# A three-helix minibinder on a T9SS type A sorting domain

The binder covers a patch of beta strands and a neighbouring leucine-bearing loop on a T9SS type A sorting domain-containing protein from a Gemmatimonadota bacterium. This surface offers hydrophobic side chains, exposed backbone groups and some positive charge. Nothing here is measured at the bench: the structures are computed, and each effect is judged by how a prediction model scores the interface.

Target sequence: MFDLLDTEAEETEETEEAVVTAVETFDQASVPQAFSLAQNAPNPFNSNTVIRFALPQPSQVELTIYNLLGQPVAVLAQGPSAAGTFSVRWDGRDQTGRAVTSGVYLYQLRAVEYTEVRKLLLLR

Starting binder, 63 residues: DDEEERAKLEELQKKYTEAIEEMSDEKLARFFKEMQRRIRKEPGELSKIEIYEKLLEIIEEIR

The predicted pose of the binder on its target:
């Protein structure tokens, strides 16, 4: 029991059926309840930023950076993913490794039916 | 001449960037979908000035 949950529970023969306790309701706390895409942090950024997103269920995902003309700059995550909360870094470079210019960019998460887009600001 | 064209492009880029920065998340999502639909179909046929002019038109239509 646990540092994740401190609820006392009955334990039998090394198996806790009722509430294991302090194990906490971590099965609910560790799995997101809804899809989400967070604002990147730091924003603005000059070298690296982190984009966080949540999946309440296994999903086919795509997280892509676009310039303001709608052209893809970099694909930061793509493919099947488990449920959970994820952090992905972007270093301000395109898929060929070249630094992109300062300015506003867009990032979009597509996951199953969920789609969300947000702005970020790169200042070098 | 070239200096006038560069100034016009800069003005359009500034207008467009400011419009994007002011958008709510909800409007941004609608705009981005429409932009991808319209611009992706003709990406190589337009000058940068024409592209920005079309993007500003889309913004006005979305309201």
């Amino acid at each position: 029991m646990f540092d994740l949950l401190d609820t006392e529970a009955e334990e039998t023969e090394e198996t806790e059926e009722a509430v294991v306790t302090a194990v906490e309701t971590f099965d609910q706390a560790s799995v997101p309840q809804a899809f989400s895409l967070a604002q990147n942090a730091p924003n603005p950024f000059n070298s690296n930023t982190v984009i966080r997103f949540a999946l309440p269920q296994p999903s086919q995902v795509e997280l892509t950076i676009y310039n303001l003309l709608g052209q893809p700059v970099a694909v930061l995550a793509q493919g099947p993913s488990a449920a959970g909360t994820f952090s992905v870094r972007w270093d301000g470079r395109d898929q060929t490794g070249r630094a992109v210019t300062s300015g506003v960019y867009l990032y979009q998460l597509r996951a199953v039916e969920y789609t969300e887009v947000r702005k970020l600001l790169l200042l070098r | 001449d070239d200096e006038e064209e560069r100034a016009k492009l800069e003005e359009l880029q500034k207008k467009y960037t400011e419009a994007i920065e002011e958008m709510s998340d909800e409007k941004l999502a609608r705009f981005f979908k429409e932009m991808q639909r319209r611009i992706r179909k003709e990406p190589g046929e337009l000058s940068k000035i024409e592209i920005y002019e079309k993007l500003l038109e889309i913004i006005e239509e979305i309201r």

At the start, the binder's first helix meets target Leu68, Val104 and Lys119. Its second helix lies across target Tyr66, Leu106, Gln108 and Val117 to Lys119, and its third reaches target Leu69. Each candidate makes replacements in the incumbent, the best binder so far, and is compared with it.

## The first and second helices

The first candidate changes tyrosine 16 to glutamate, glutamate 21 to aspartate, phenylalanine 32 to methionine and leucine 55 to glycine. It is far inferior by the score, and the model cannot place it reliably. Two aromatic contacts are at stake, binder Tyr16 on target Leu68 and binder Phe32 on the strands, and glycine may weaken the third helix. No single replacement can be blamed.

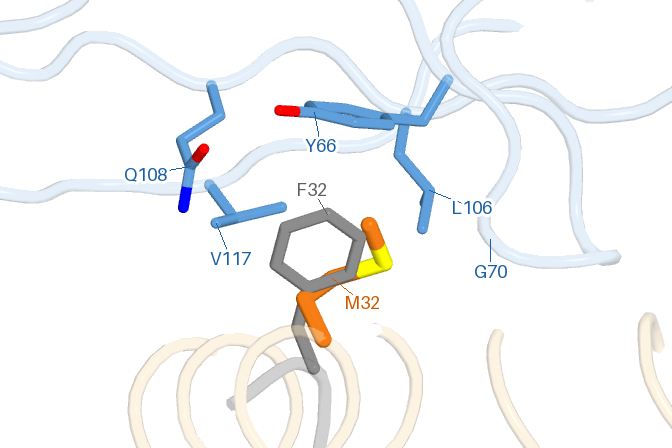
Phenylalanine 32 to methionine near target Tyr66, Leu106 and Val117, with the old side chain gray, the new one orange and target residues blue. Dashes in these pictures mark polar contacts in a single prediction; only those that persist from model to model count as bonds in the text.

Next come glutamate 21 to tryptophan, phenylalanine 32 to threonine, methionine 35 to lysine and glutamine 36 to tyrosine, together predicted to diminish binding sharply. Binder Trp21 extends to target Leu120 and Leu121, but Thr32 only grazes target Val117, Lys35 loosens from the target loop and Tyr36 finds no lasting partner. Gains at the edge apparently cannot offset a thinner centre. The starting design stays.

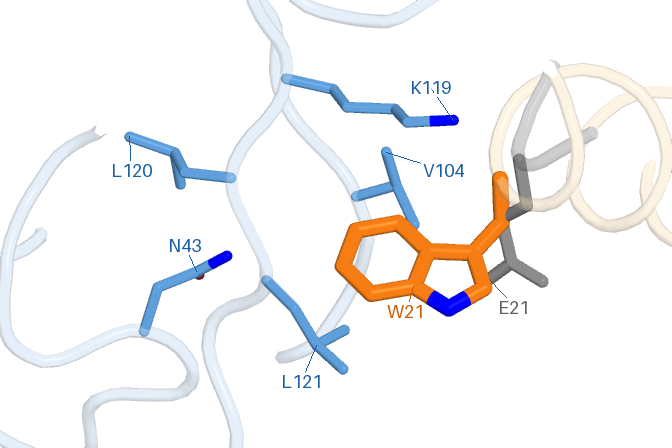
Glutamate 21 to tryptophan, with target Val104, Lys119, Leu120 and Leu121.

Tyrosine 16 to phenylalanine, made alone, is far inferior by the score. Binder Tyr16 rests on target Leu68 and hydrogen-bonds to its backbone, whereas the phenylalanine version has no dependable docking position. Since only the hydroxyl is removed, that bond probably helps fix the first helix against the loop.

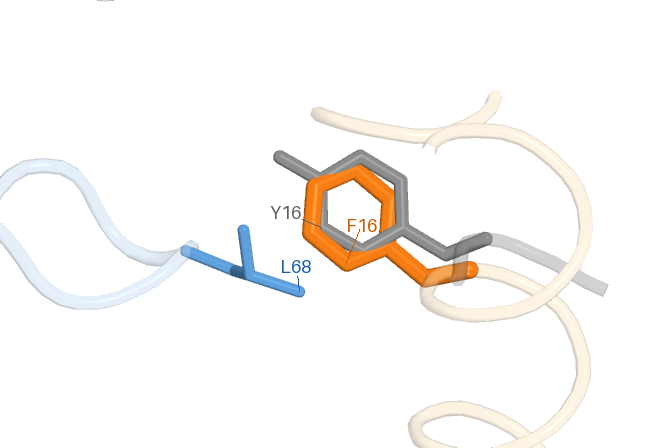
Tyrosine 16 to phenylalanine beside target Leu68.

## The middle of the second helix

Phenylalanine 32 to histidine is predicted to boost binding. The smaller, more polar ring keeps target Tyr66 and Val117 and gives up Leu106 and Gln108. Meanwhile binder Gln36 gains a hydrogen bond to the backbone of target Gly70, and binder Arg40 settles against target Gln71. Histidine may let the helix sit closer to the loop. This candidate becomes the incumbent.

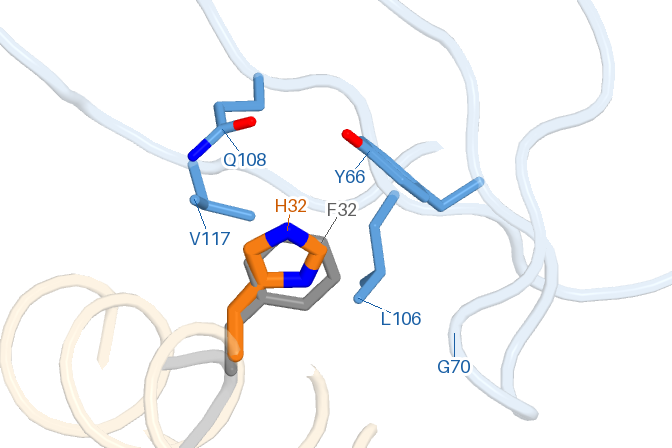
Phenylalanine 32 to histidine among target Tyr66, Leu106, Gln108 and Val117.

With glutamine 36 to methionine, predicted binding falls steeply. Methionine lies against target Tyr66 and Gly70 but lacks the amide that bonds to the Gly70 backbone, and binder Arg40 leaves target Gln71. Hydrophobic contact seems a poor substitute for that bond, so Gln36 stays.

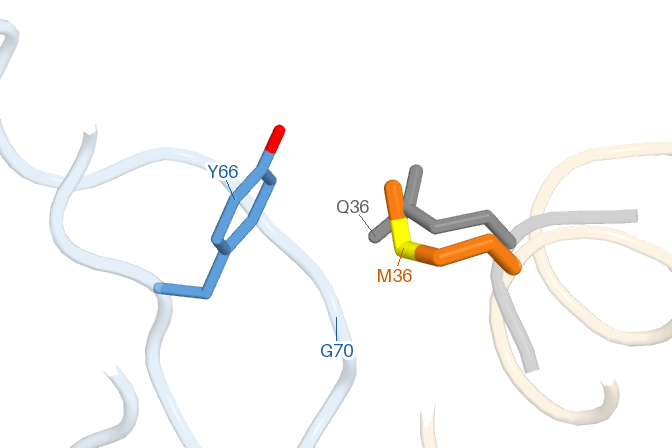
Glutamine 36 to methionine, with target Tyr66 and Gly70.

## The rim of the interface

Glutamate 21 to alanine leaves the score essentially level. The contact with target Val104 disappears, while the hydrogen bond to target Lys119 survives because it uses the binder's backbone. The glutamate side chain appears dispensable, but the incumbent is unchanged.

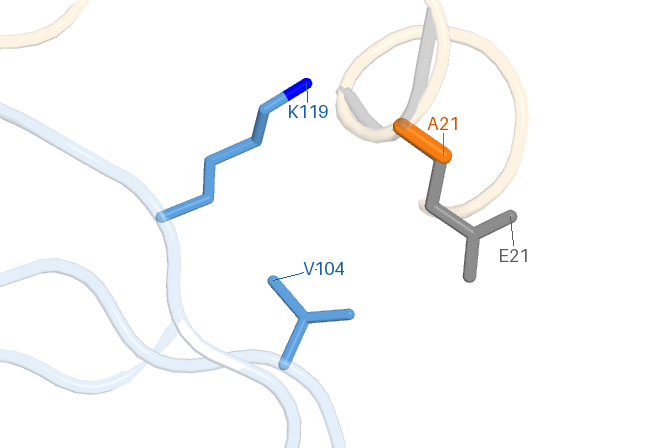
Glutamate 21 to alanine near target Val104 and Lys119.

Methionine 35 to arginine makes no appreciable difference to predicted binding. Arginine's long stem preserves the packing on target Leu69 and Gly70, and the residue adds a hydrogen bond to the backbone of target Leu68. Binder Arg40 loses target Gln71, however, so gains and losses may cancel. Met35 is retained.

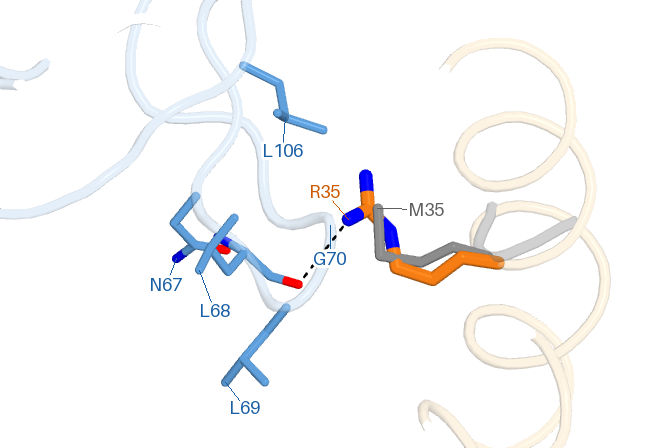
Methionine 35 to arginine against target Leu68, Leu69 and Gly70.

Leucine 55 to arginine, in the third helix, also ties with the incumbent. Leucine merely brushes the target loop, whereas arginine bonds to the backbone of target Leu69. Binder Ile20, Ile39 and Ile51 gain loop contacts as Arg40 again loses target Gln71. The extra contacts bring no net advantage, and Leu55 stays.

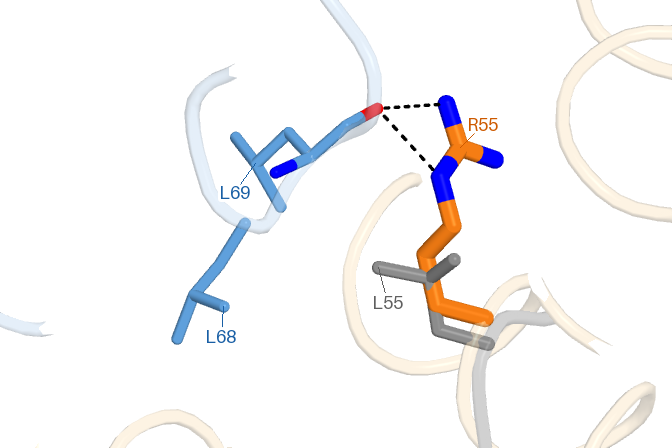
Leucine 55 to arginine beside target Leu68 and Leu69.

## Along the strand that carries target Val117 and Lys119

The candidate with aspartate 25 to asparagine is superior by the score. A salt bridge to target Arg118 gives way to simple packing on the same residue. Exposed salt bridges often contribute little, and a neutral amide might suit the nearby target Glu116 better, but the contacts alone do not explain the gain. Asn25 joins His32 in the new incumbent.

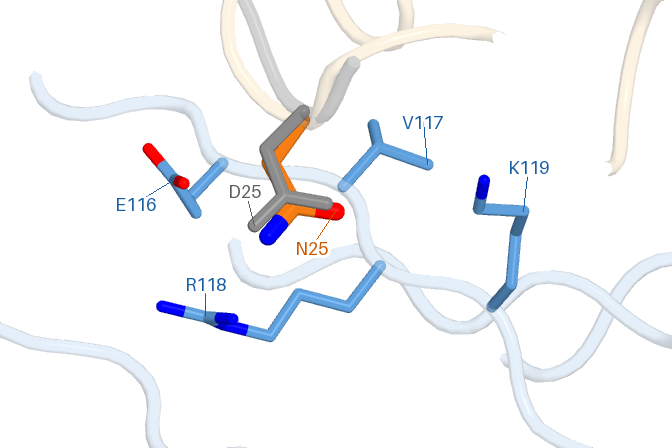
Aspartate 25 to asparagine, with target Glu116, Val117 and Arg118.

Alanine 29 to leucine neither boosts nor diminishes predicted binding noticeably. Alanine only skims target Val117, while leucine packs against both Val117 and Thr115. There is evidently room here, but hydrophobic bulk alone seems to add little, and the replacement is dropped.

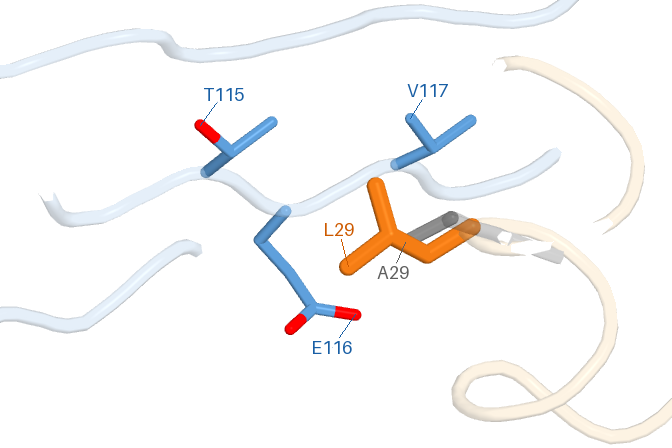
Alanine 29 to leucine over target Thr115 and Val117.

Leucine 28 to tyrosine is predicted to diminish binding greatly. Binder Leu28 nests among target Leu106, Val117, Arg118 and Lys119, and with tyrosine the model finds no trustworthy arrangement. A long, rigid ring probably overfills this space.

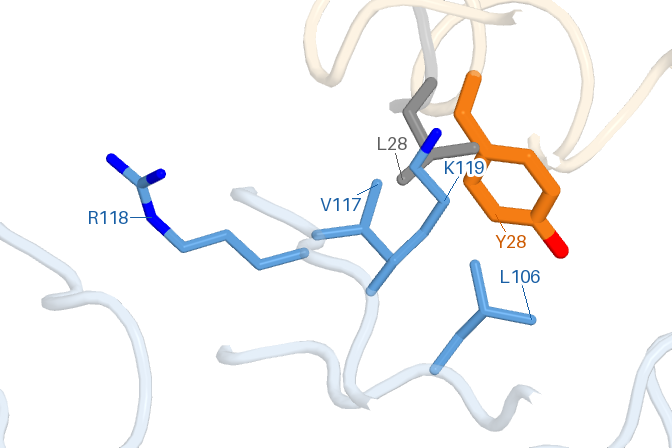
Leucine 28 to tyrosine among target Leu106, Val117, Arg118 and Lys119.

The next candidate combines isoleucine 20 to tryptophan, glutamate 21 to tyrosine, leucine 28 to valine and glutamine 36 to methionine, and is inferior by the score. Binder Trp20 spreads onto target Leu68, Val104 and Leu106, but Tyr21 hardly reaches the target, Val28 falls short of target Leu106, and Met36 again forfeits the bond to target Gly70. The drop is milder than with Met36 alone in the earlier incumbent, so something may compensate, though it cannot be singled out.

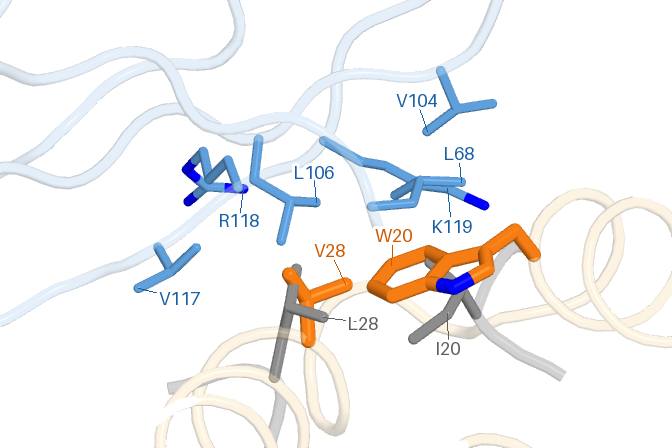
Leucine 28 to valine and isoleucine 20 to tryptophan, with target Leu68, Val104, Leu106 and Val117 to Lys119.

For leucine 28 to phenylalanine, the score is far inferior. The leucine's snug fit on the strands again gives way to an uncertain placement. Phenylalanine has no hydroxyl, so the ring's size and shape are the likely problem for both aromatics. Leu28 remains.

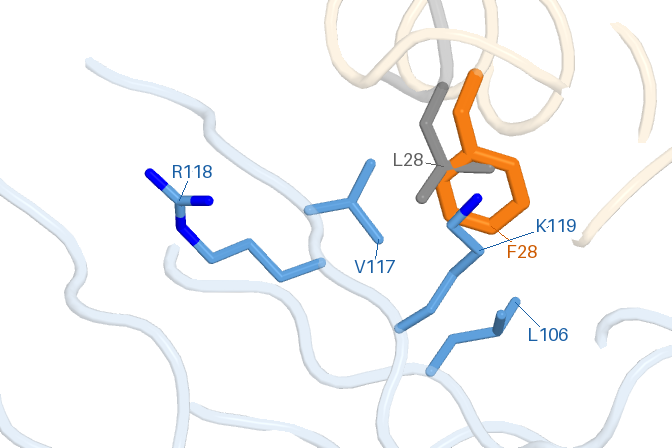
Leucine 28 to phenylalanine, with target Leu106, Val117, Arg118 and Lys119.

## Across the strands and the target loop

Asparagine 25 to leucine, alanine 29 to isoleucine, histidine 32 to lysine and leucine 55 to glycine together diminish predicted binding severely. No credible complex emerges. The set removes the amide beside target Arg118 and the ring on target Tyr66 and Val117, and puts flexible glycine in a helix. Any of these could contribute, and none of the four is kept.

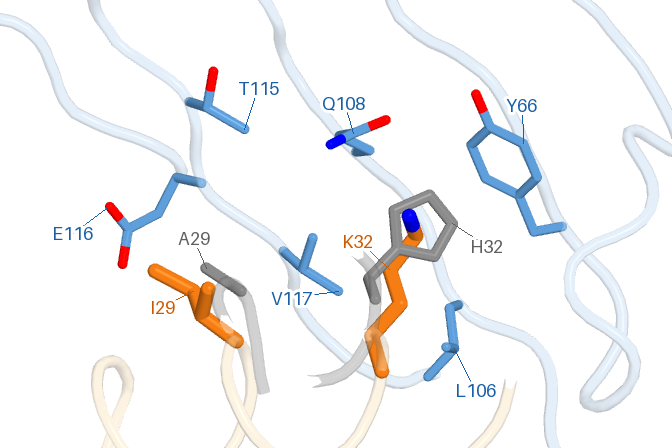
Histidine 32 to lysine and alanine 29 to isoleucine, with target Tyr66, Leu106, Thr115 and Val117.

Glutamine 36 to asparagine proves far inferior by the score. The same amide on a side chain one carbon shorter makes only glancing contact with target Gly70. Binder Arg40 picks up a bond to that backbone without rescuing the result. Taken with methionine, this suggests that position 36 needs both glutamine's polar tip and its reach.

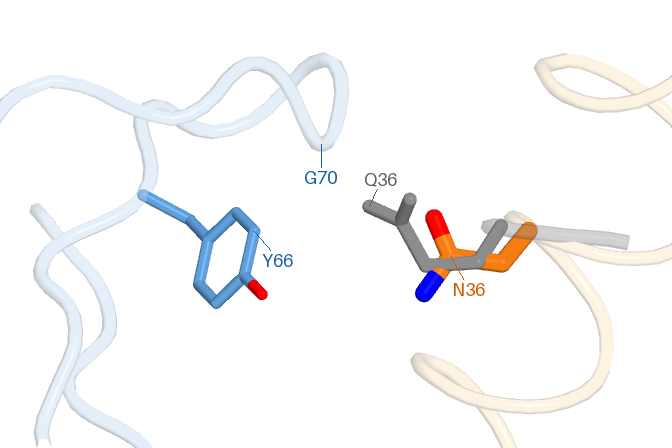
Glutamine 36 to asparagine near target Tyr66 and Gly70.

Isoleucine 20 to phenylalanine is predicted to diminish binding. The ring adds contacts with target Leu68, Val104 and Leu106, but the backbone hydrogen bond to target Lys119 is lost, and binder Asn25 leaves target Arg118. Trp20 keeps that bond in its candidate yet shows the same Asn25 loss, so a large ring here may shift the binder along the strand. Ile20 stays.

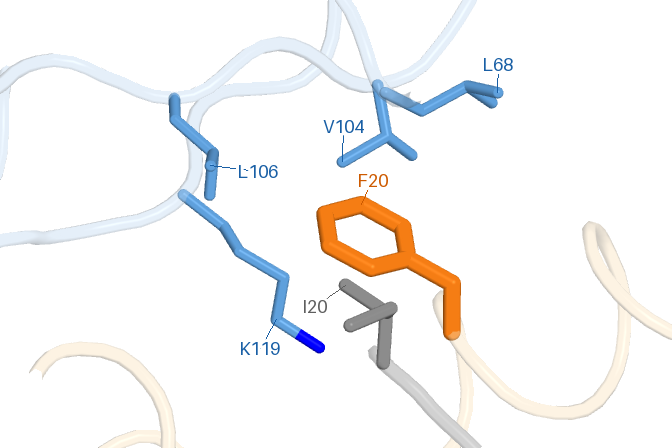
Isoleucine 20 to phenylalanine among target Leu68, Val104, Leu106 and Lys119.

A candidate carrying glutamate 21 to methionine, methionine 23 to leucine, alanine 29 to threonine and arginine 40 to valine is superior by the score. Binder Met21 packs on target Lys119 as well as Val104, and both it and Leu23 keep their backbone bonds to Lys119. Binder Thr29 covers target Thr115 and Val117, as leucine does, and also hydrogen-bonds to the Val117 backbone. Binder Val40 keeps target Gly70 but gives up the arginine's contact with Gln71 and its bond to Leu69. A closer fit along the strand plausibly outweighs those losses, though the credit cannot be divided. All four enter the incumbent.

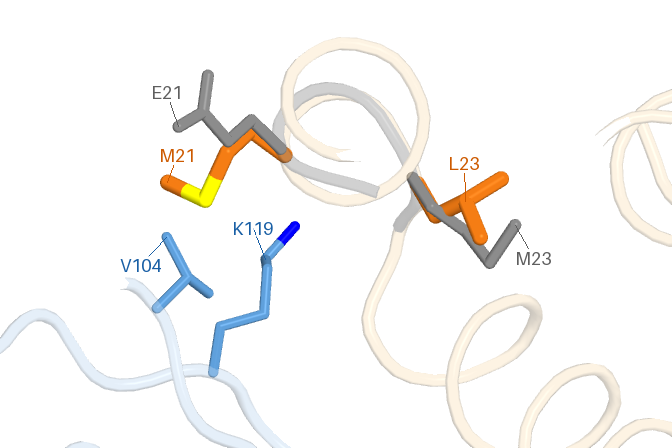
Glutamate 21 to methionine and methionine 23 to leucine, with target Val104 and Lys119.

## A binder loop and the first helix

Glutamate 42 to isoleucine has no clear effect on the score. Neither side chain, in the loop after the second helix, makes sustained contact with the target, which probably explains why trading charge for hydrophobicity matters so little. Glu42 is kept.

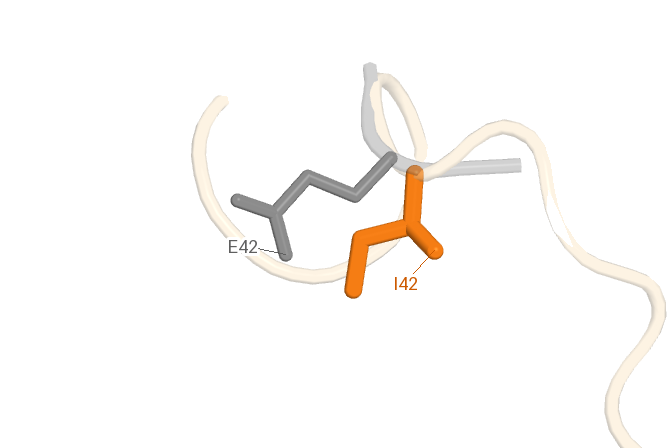
Glutamate 42 to isoleucine, with no target residue near enough to show.

Lysine 8 to arginine leaves predicted binding about where it is. The position lies early in the first helix, keeps its positive charge and holds no target contact either way. The incumbent stands.

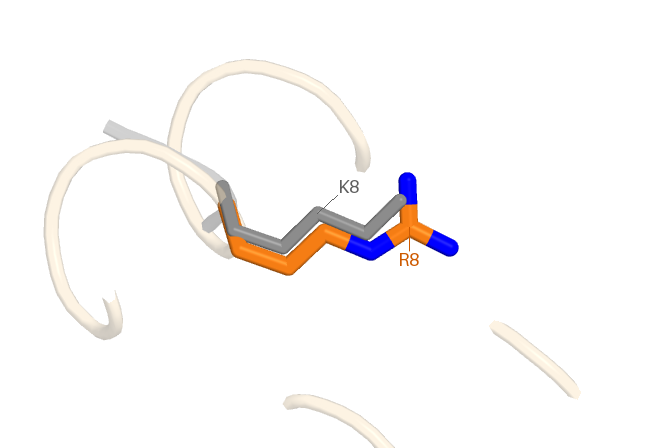
Lysine 8 to arginine, with no target residue within drawing range.

## What this surface asks of a binder

The best design overall carries Met21, Leu23, Asn25, Thr29, His32 and Val40. It is far superior to the start by the score, and its interface is predicted with confidence.

Final binder: DDEEERAKLEELQKKYTEAIMELSNEKLTRFHKEMQRRIVKEPGELSKIEIYEKLLEIIEEIR

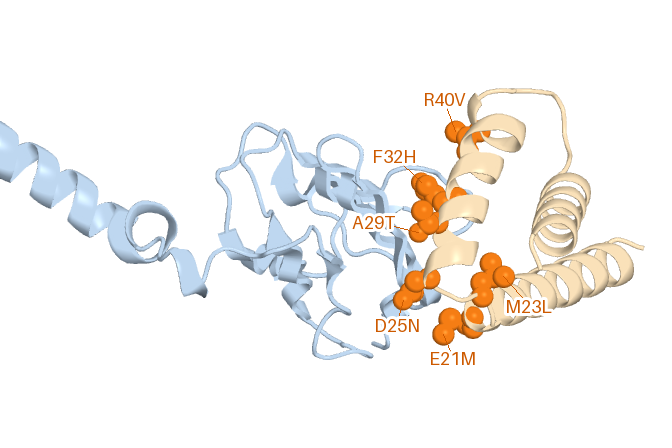
The whole final complex, with the target pale blue, the binder pale orange and the side chains that differ from the start as orange spheres.

The predictions favor a binder that holds the target's loop and strands together, using well-placed hydrogen bonds and moderately sized side chains. At the loop, they favor binder Tyr16 and Gln36, which bond to the backbones of target Leu68 and Gly70. Binder Thr17, Met35, Val40 and Tyr52 supply the surrounding packing.

On the strands, they favor leucine at binder position 28, histidine over phenylalanine at 32, and neutral asparagine over aspartate at 25. The backbones of binder residues 20, 21 and 23 hold target Lys119, with isoleucine preferred at 20. Methionine at 21 and threonine at 29 suit this region, though their support comes only from a combined change.

The replacements to avoid, by these predictions, are aromatic rings at binder positions 20 and 28, loss of the hydroxyl at 16, and a shorter or nonpolar side chain at 36. Added bulk or extra bonds at the rim bring no reliable gain, especially when they cost the contacts that seat the binder.